Designing a nanobody against leucine rich repeat containing 20

An arginine on a strand marks this site on leucine rich repeat containing 20, from Otophysi. Nearby lie a hydrophobic, partly helical patch and a loop bearing an aspartate.

Target sequence: METDGGGRGERRPENKRHHGRGERLAGQGPSTPRDCYRDLSDCGLVSFPDGVFKMIRSCTDNIHKISLANNQIKALSNKFFVTFTQLREVDLQGNVLSTLPEAVGNMEHLVSINLSKNKLTVFPERLTDVSSLQHISVEGNQITELPMEKLSLMPSLRSLDVRCNPLTADAVSFSHHFTLLT

Starting nanobody: QVQLVESGGGLVQPGGSLRLSCAASGFTSSIAEMAWFRQAPGKEREGVSWLSLGDGSTTYVDSVKDRFTISRHNANNTVYLQMNMLKPEDTAIYYCAASPDLLQLLVGGRKNYWGQGTQVTVSS

Backbone model:
């Protein structure tokens, strides 16, 4: 059942590491990665509970990185990506995901996504709509083909790891500007 | 070292009331959030109510809102769940949980501090 929003008020993103002028000493250093990081790895989760989203919404502005590594998650809902709008990194390795929700394509700040060792049979093409993405891993899935034309048009993509997938012989023959790990 | 012990469960008829207690030992200032979860037969454990130890704010899932009240004794490490107007669908093992981190608490993973659980059964 969905929870009501009895939580705290709206929160702004945690202090950025880019201080303006040279007053870094007076303004305190940038936030540590742990202030912006939530480690939910190895928690025995079979799903990310839907009831959580309303309760956490006012507290999400400073969450830039979430690890859900090594759980047993079968699917994430659109609500996950709509709620954690400020994510820069998400680690979903070692789950049993077969898809990603469409909302992943609407992420405006996502730089890195790790989907290694899941149950993907089709590359999640909505990732090609994420202009900020630099690093994608789908290592150790069951993917046979890659949308190389779309991937080659991604403006920020720097690396794509597709090792340990049953890719067809022609799957990686397209010209590309990024490091492709095969 | 935080240890949580629930009590107060039992058998009650629909419309009845129970008060659950969670006695904590080793409670330290690093623990910032406490909650009640429940697990019905054949279902995943789900959150029911949450209490922030910092500002005292409380939160409830919709299915128990206005029927359940989470509270804390001022001077000790005991957290309560007053359950009124109980329904058969409230039947479950109820667990107390604690965490230094709100999101870790809300997802209900095994890294939280957990009590042993207390059975609540609502049947006519």
């Amino acid at each position: 059942m969905e929870t009501d929003g009895g939580g705290r008020g709206e929160r702004r993103p945690e202090n950025k590491r880019h201080h303006g002028r040279g007053e870094r000493l007076a303004g305190q250093g940038p936030s540590t990665p742990r202030d912006c990081y939530r480690d939910l790895s190895d928690c025995g989760l079979v799903s990310f509970p839907d009831g959580v989203f309303k309760m956490i919404r006012s507290c999400t502005d400073n969450i830039h990185k979430i690890s859900l590594a090594n759980n047993q998650i079968k699917a994430l809902s659109n609500k996950f990506f709509v709620t954690f709008t400020q994510l820069r990194e998400v680690d979903l390795q070692g789950n049993v995901l077969s898809t990603l929700p469409e909302a992943v394509g609407n992420m405006e700040h996502l730089v890195s996504i790790n989907l290694s060792k899941n149950k993907l049979t089709v590359f999640p093409e909505r990732l090609t709509d994420v202009s900020s993405l630099q690093h994608i891993s789908v290592e150790g899935n069951q993917i046979t083909e890659l949308p190389m034309e779309k991937l080659s048009l991604m403006p920020s993509l720097r690396s794509l790891d597709v090792r340990c997938n049953p890719l067809t012989a022609d799957a990686v023959s397209f010209s590309h500007h990024f490091t492709l790990l095969t | 070292q935080v240890q949580l012990v629930e009590s107060g469960g039992g058998l009650v008829q629909p419309g009845g009331s129970l008060r659950l207690s969670c006695a904590a030992s080793g409670f330290t200032s690093s623990i910032a959030e406490m909650a009640w979860f429940r697990q019905a037969p054949g279902k995943e454990r789900e959150g029911v109510s949450w209490l922030s130890l910092g500002d005292g704010s409380t939160t409830y899932v919709d299915s128990v809102k206005d029927r359940f009240t989470i509270s804390r004794h001022n001077a000790n490490n005991t957290v309560y769940l007053q359950m009124n107007m109980l329904k058969p669908e409230d039947t479950a093992i109820y667990y107390c949980a604690a965490s230094p981190d709100l999101l870790q608490l809300l997802v209900g993973g095994r890294k939280n501090y957990w009590g042993q659980g207390t059975q609540v059964t609502v049947s006519s």

All structures and binding outcomes here are predictions from a modeled interface, not measurements. Numbering is sequential along each chain, and residues are the nanobody's unless assigned to the target. Each trial alters the template, the best design so far.

Problem: What follows from changing leucine 103 to valine and lysine 111 to arginine, both in CDR3?

Solution: Predicted binding is much weaker. Leu103 rests against target Arg38, Leu40, Ile56 and Phe84, while Lys111 hydrogen-bonds to the backbone of target Ser41. The variant cannot be placed reliably, and this trial does not separate the two substitutions.

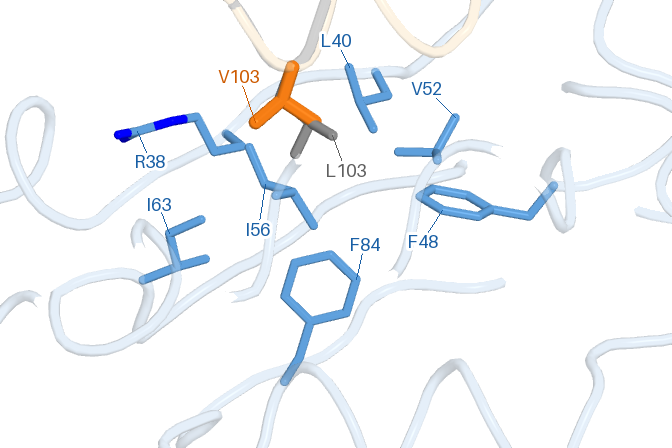
Leucine 103 to valine near target Arg38, Leu40 and Phe84, with the old side chain gray, the new orange and target residues blue. Throughout, dashed lines are the polar contacts of just the one model drawn; the text counts only contacts that most of the models share.

Problem: How does tryptophan 50 to leucine in CDR2 fare with valine 107 to tyrosine in CDR3?

Solution: The calculation strongly disfavors the pair. Trp50 touches target Met55, and Val107 sits among target Leu40, Phe48 and Pro49. Tyrosine may crowd that hydrophobic spot, though there is no dependable pose to check.

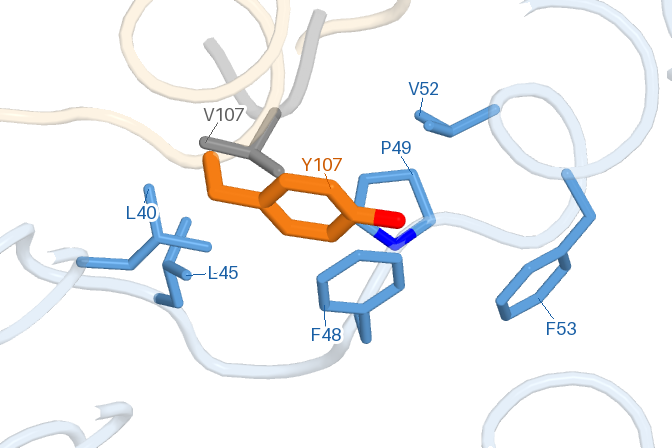
Valine 107 to tyrosine beside target Leu40, Phe48 and Pro49.

Problem: What does arginine 110 to lysine do in CDR3?

Solution: Predicted binding is about the same, and the template stays. In a shifted pose, lysine loses a hydrogen bond to the backbone of target Asp42 but keeps the salt bridge to that residue and the backbone pairing with target Cys43. Either positive side chain apparently serves.

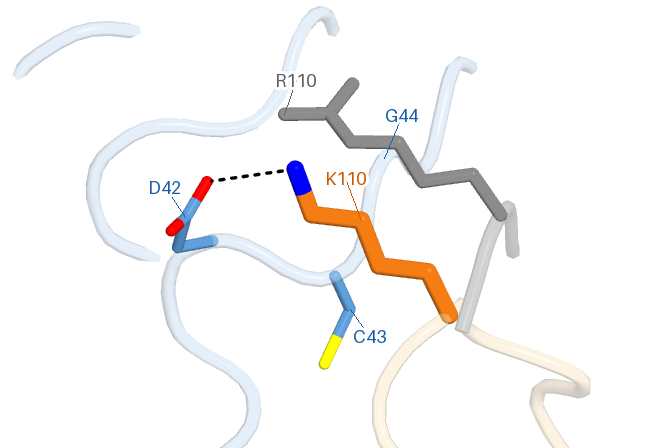
Arginine 110 to lysine beside target Asp42 and Cys43.

Problem: What about valine 107 to aspartate?

Solution: This is a large predicted loss, leaving no reliable pose. Burying a charge against target Leu40 and Phe48 probably costs aspartate its water with little in return.

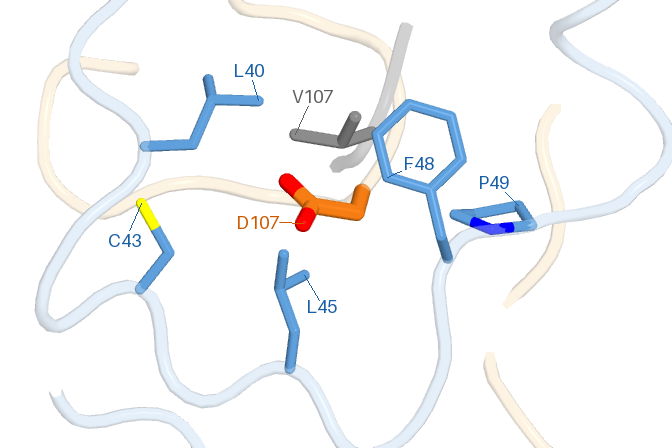
Valine 107 to aspartate near target Leu40 and Phe48.

Problem: How do leucine 106 to isoleucine and glycine 109 to asparagine fare in CDR3?

Solution: Together they are expected to hurt badly. Leu106 lies against target Val52, Met55 and Ile56, while Gly109 grazes target Cys43 and Leu45. Altered branching or added bulk could interfere, but the variant's placement is too uncertain to tell.

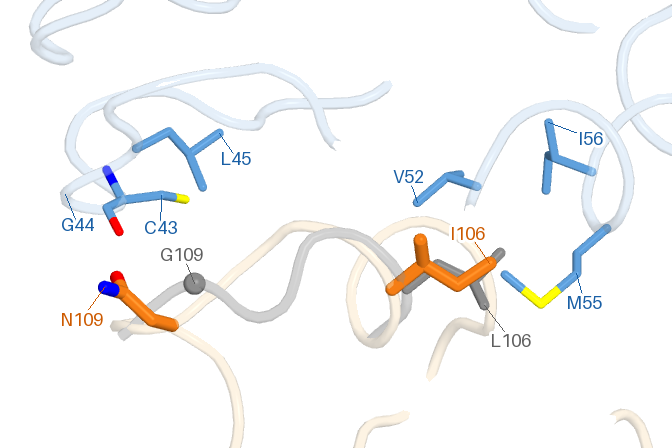
Leucine 106 to isoleucine and glycine 109 to asparagine, with target Cys43, Val52 and Met55.

Problem: What comes of glutamate 33 to glutamine in CDR1 with lysine 111 to tyrosine?

Solution: Predicted binding falls sharply, and no clear pose emerges. Glu33 only brushes target Arg8, whereas Lys111 engages target Ser41 and Cys43. Losing the lysine is a plausible but unisolated cause.

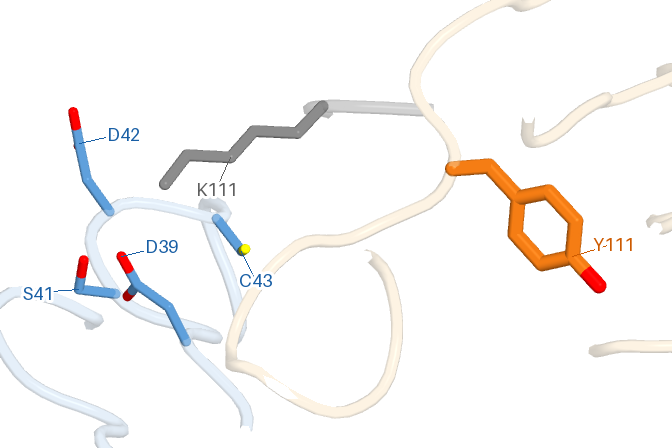
Lysine 111 to tyrosine near target Ser41 and Cys43.

Problem: What if leucine 103 to valine accompanies leucine 106 to alanine?

Solution: Predicted binding is stronger, and both enter the template. Val103 keeps target Arg38, Leu40 and Ile56 but loses Phe84, while Ala106 retains only target Val52. As the pose shifts, Lys111 reaches target Asp42 and Val107 leaves target Pro49. Smaller side chains may let the loop seat better.

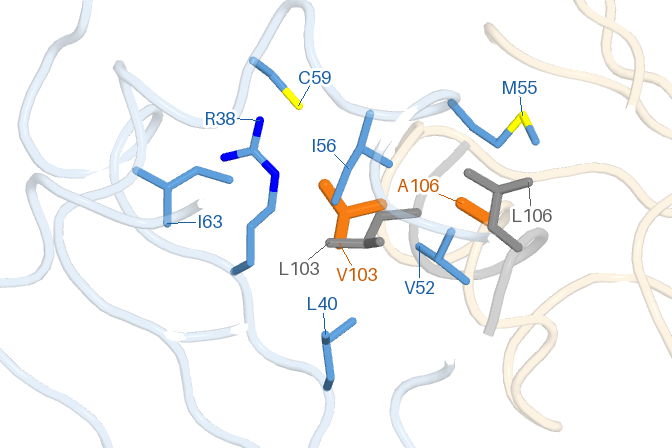
Leucine 103 to valine and leucine 106 to alanine, with target Leu40, Val52 and Ile56.

Problem: What does aspartate 101 to glycine do in CDR3?

Solution: It is heavily disfavored by the calculation. Glycine cannot form the salt bridge to target Arg38 and may loosen the loop, either of which could explain the lack of a settled pose.

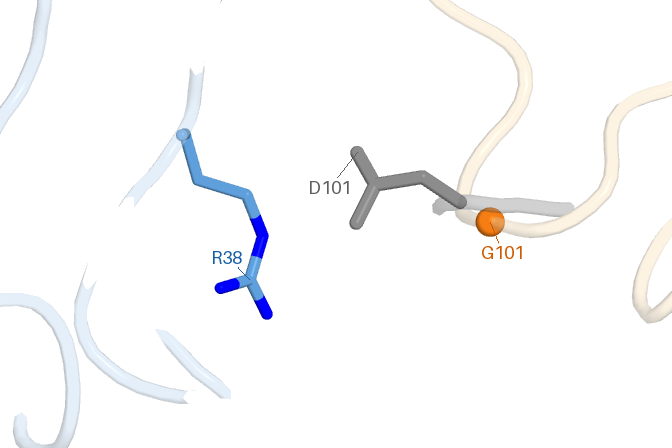
Aspartate 101 to glycine beside target Arg38.

Problem: How does alanine 106 to leucine fare?

Solution: A large predicted loss follows. Alanine's contact with target Val52 gives way to an uncertain placement. Leucine fits the starting design, so the difficulty seems to be its pairing with Val103, a combination also present in the first trial.

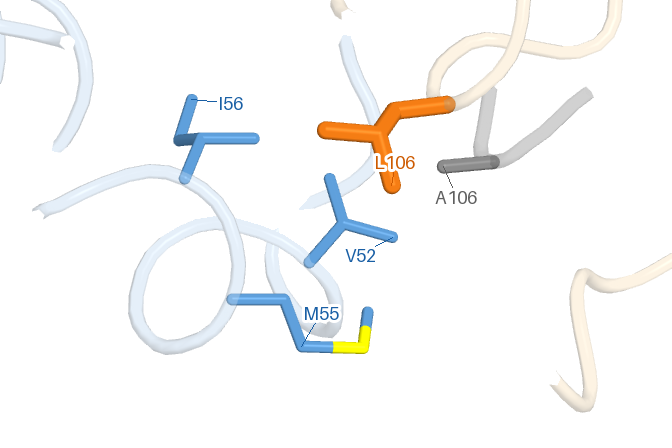
Alanine 106 to leucine near target Val52, Met55 and Ile56.

Problem: What about tryptophan 50 to serine?

Solution: The calculation favors it, and Ser50 joins the template. Packing against target Met55 dwindles to a glancing touch, the pose shifts, and Lys111 leaves target Asp42. These lost contacts do not explain the gain.

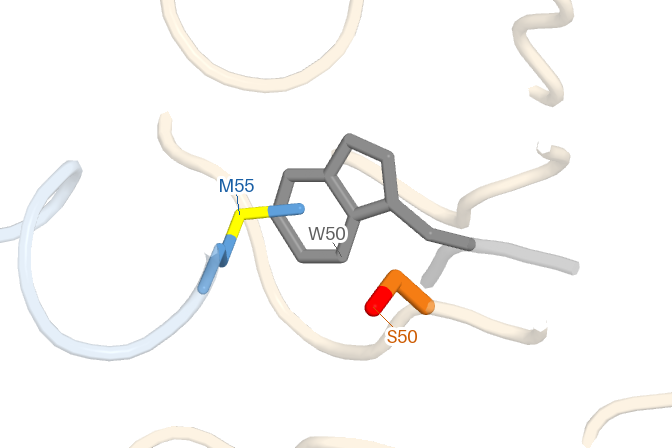
Tryptophan 50 to serine beside target Met55.

Problem: What follows from serine 52 to arginine in CDR2 with aspartate 101 to tyrosine?

Solution: Predicted binding is far weaker, with no trustworthy pose. Ser52 has no regular partner, so suspicion falls on losing the salt bridge from Asp101 to target Arg38, although the new arginine may contribute.

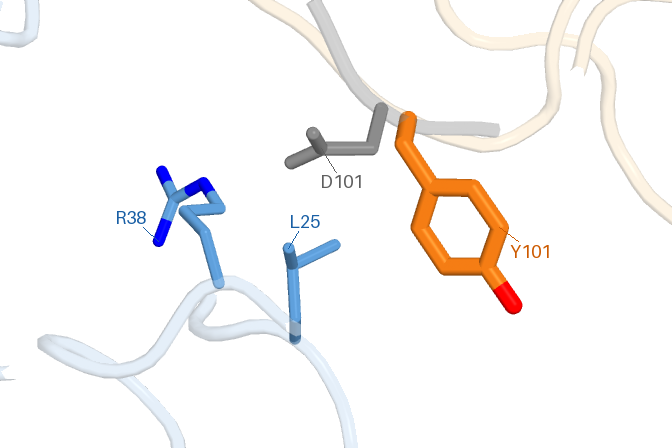
Aspartate 101 to tyrosine near target Leu25 and Arg38.

Problem: How does aspartate 101 to tryptophan fare?

Solution: It is expected to hurt greatly, and the model finds no convincing placement. Tiny and bulky replacements both fare poorly, suggesting that the negative charge facing target Arg38 is what matters.

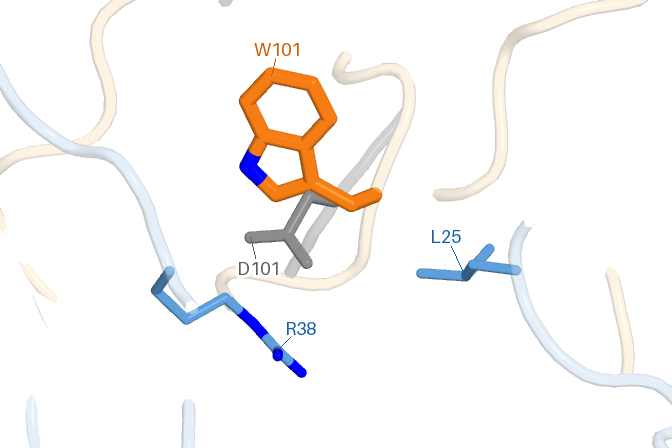
Aspartate 101 to tryptophan near target Leu25 and Arg38.

Problem: What does serine 50 to aspartate do?

Solution: The predicted loss is large, and the pose becomes uncertain. Ser50 just skims target Met55, whose nonpolar side chain may tolerate a neutral neighbor better than a charged one.

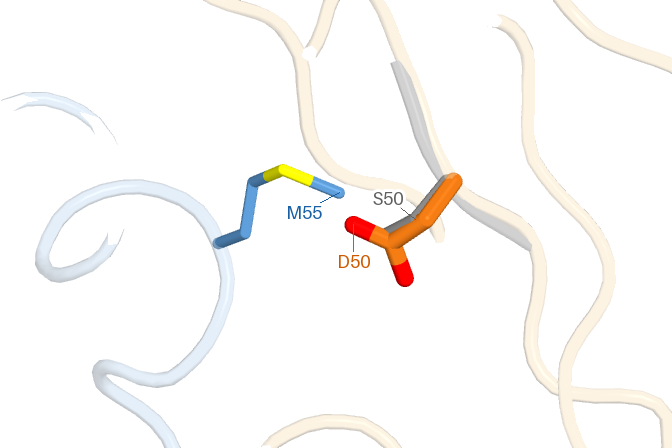
Serine 50 to aspartate beside target Met55.

Problem: What about valine 103 to isoleucine?

Solution: Predicted binding is weaker. Isoleucine keeps valine's partners and adds target Cys59 and Ile63, but the pose shifts and Gln104 leaves target Leu40. The extra bulk may disturb the loop's seating despite the added contacts.

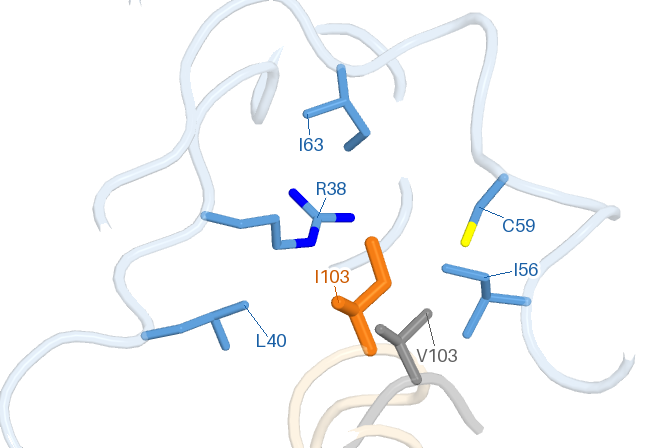
Valine 103 to isoleucine among target Ile56, Cys59 and Ile63.

Problem: How does leucine 53 to arginine in CDR2 fare with glycine 109 to serine?

Solution: The pair brings a predicted gain and is carried forward. Ser109 rests against target Cys43, which glycine only grazes. In the shifted pose, Arg110 reaches target Gly44 and Gln104 leaves target Leu40. Position 53 has no lasting contact before or after, so serine offers the more visible explanation, but neither substitution is tested alone.

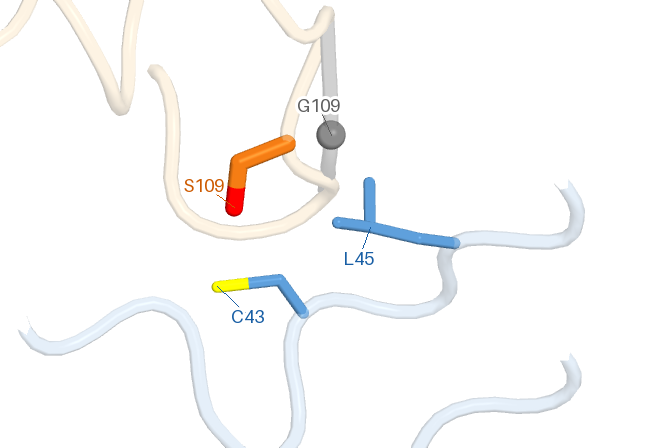
Glycine 109 to serine near target Cys43 and Leu45.

The best design carries Ser50, Arg53, Val103, Ala106 and Ser109, with a confidently modeled interface and much stronger predicted binding than the start.

Final sequence: QVQLVESGGGLVQPGGSLRLSCAASGFTSSIAEMAWFRQAPGKEREGVSSLSRGDGSTTYVDSVKDRFTISRHNANNTVYLQMNMLKPEDTAIYYCAASPDLVQLAVGSRKNYWGQGTQVTVSS

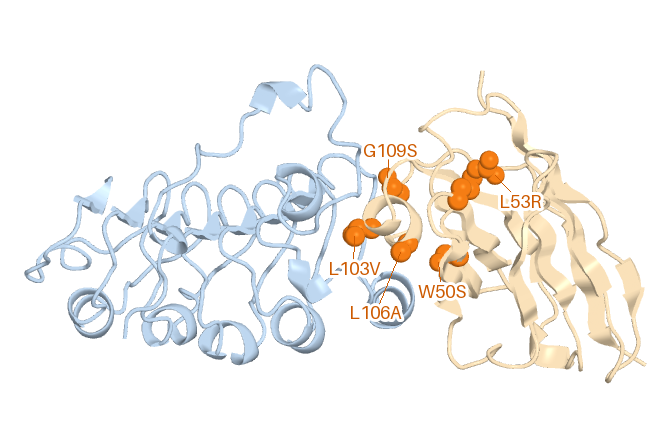
The final complex, with the target pale blue, the nanobody pale orange and substituted side chains as orange spheres.

The predictions favor a CDR3 with a compact hydrophobic center and charged ends. Leu102, Val103, Ala106 and Val107 cover target Leu40, Phe48, Val52, Met55 and Ile56. On one side, Asp101 pairs with target Arg38. On the other, a positive residue at 110 pairs with target Asp42, while Ser109 and Lys111 meet the same target loop. Outside CDR3, Thr59 touches target Met55, framework Asp62 forms a salt bridge with target Lys54, and small, neutral serine is preferred at 50. The calculations advise against removing the charge at 101, placing aspartate at 50 or 107, or enlarging either member of the Val103 and Ala106 pair.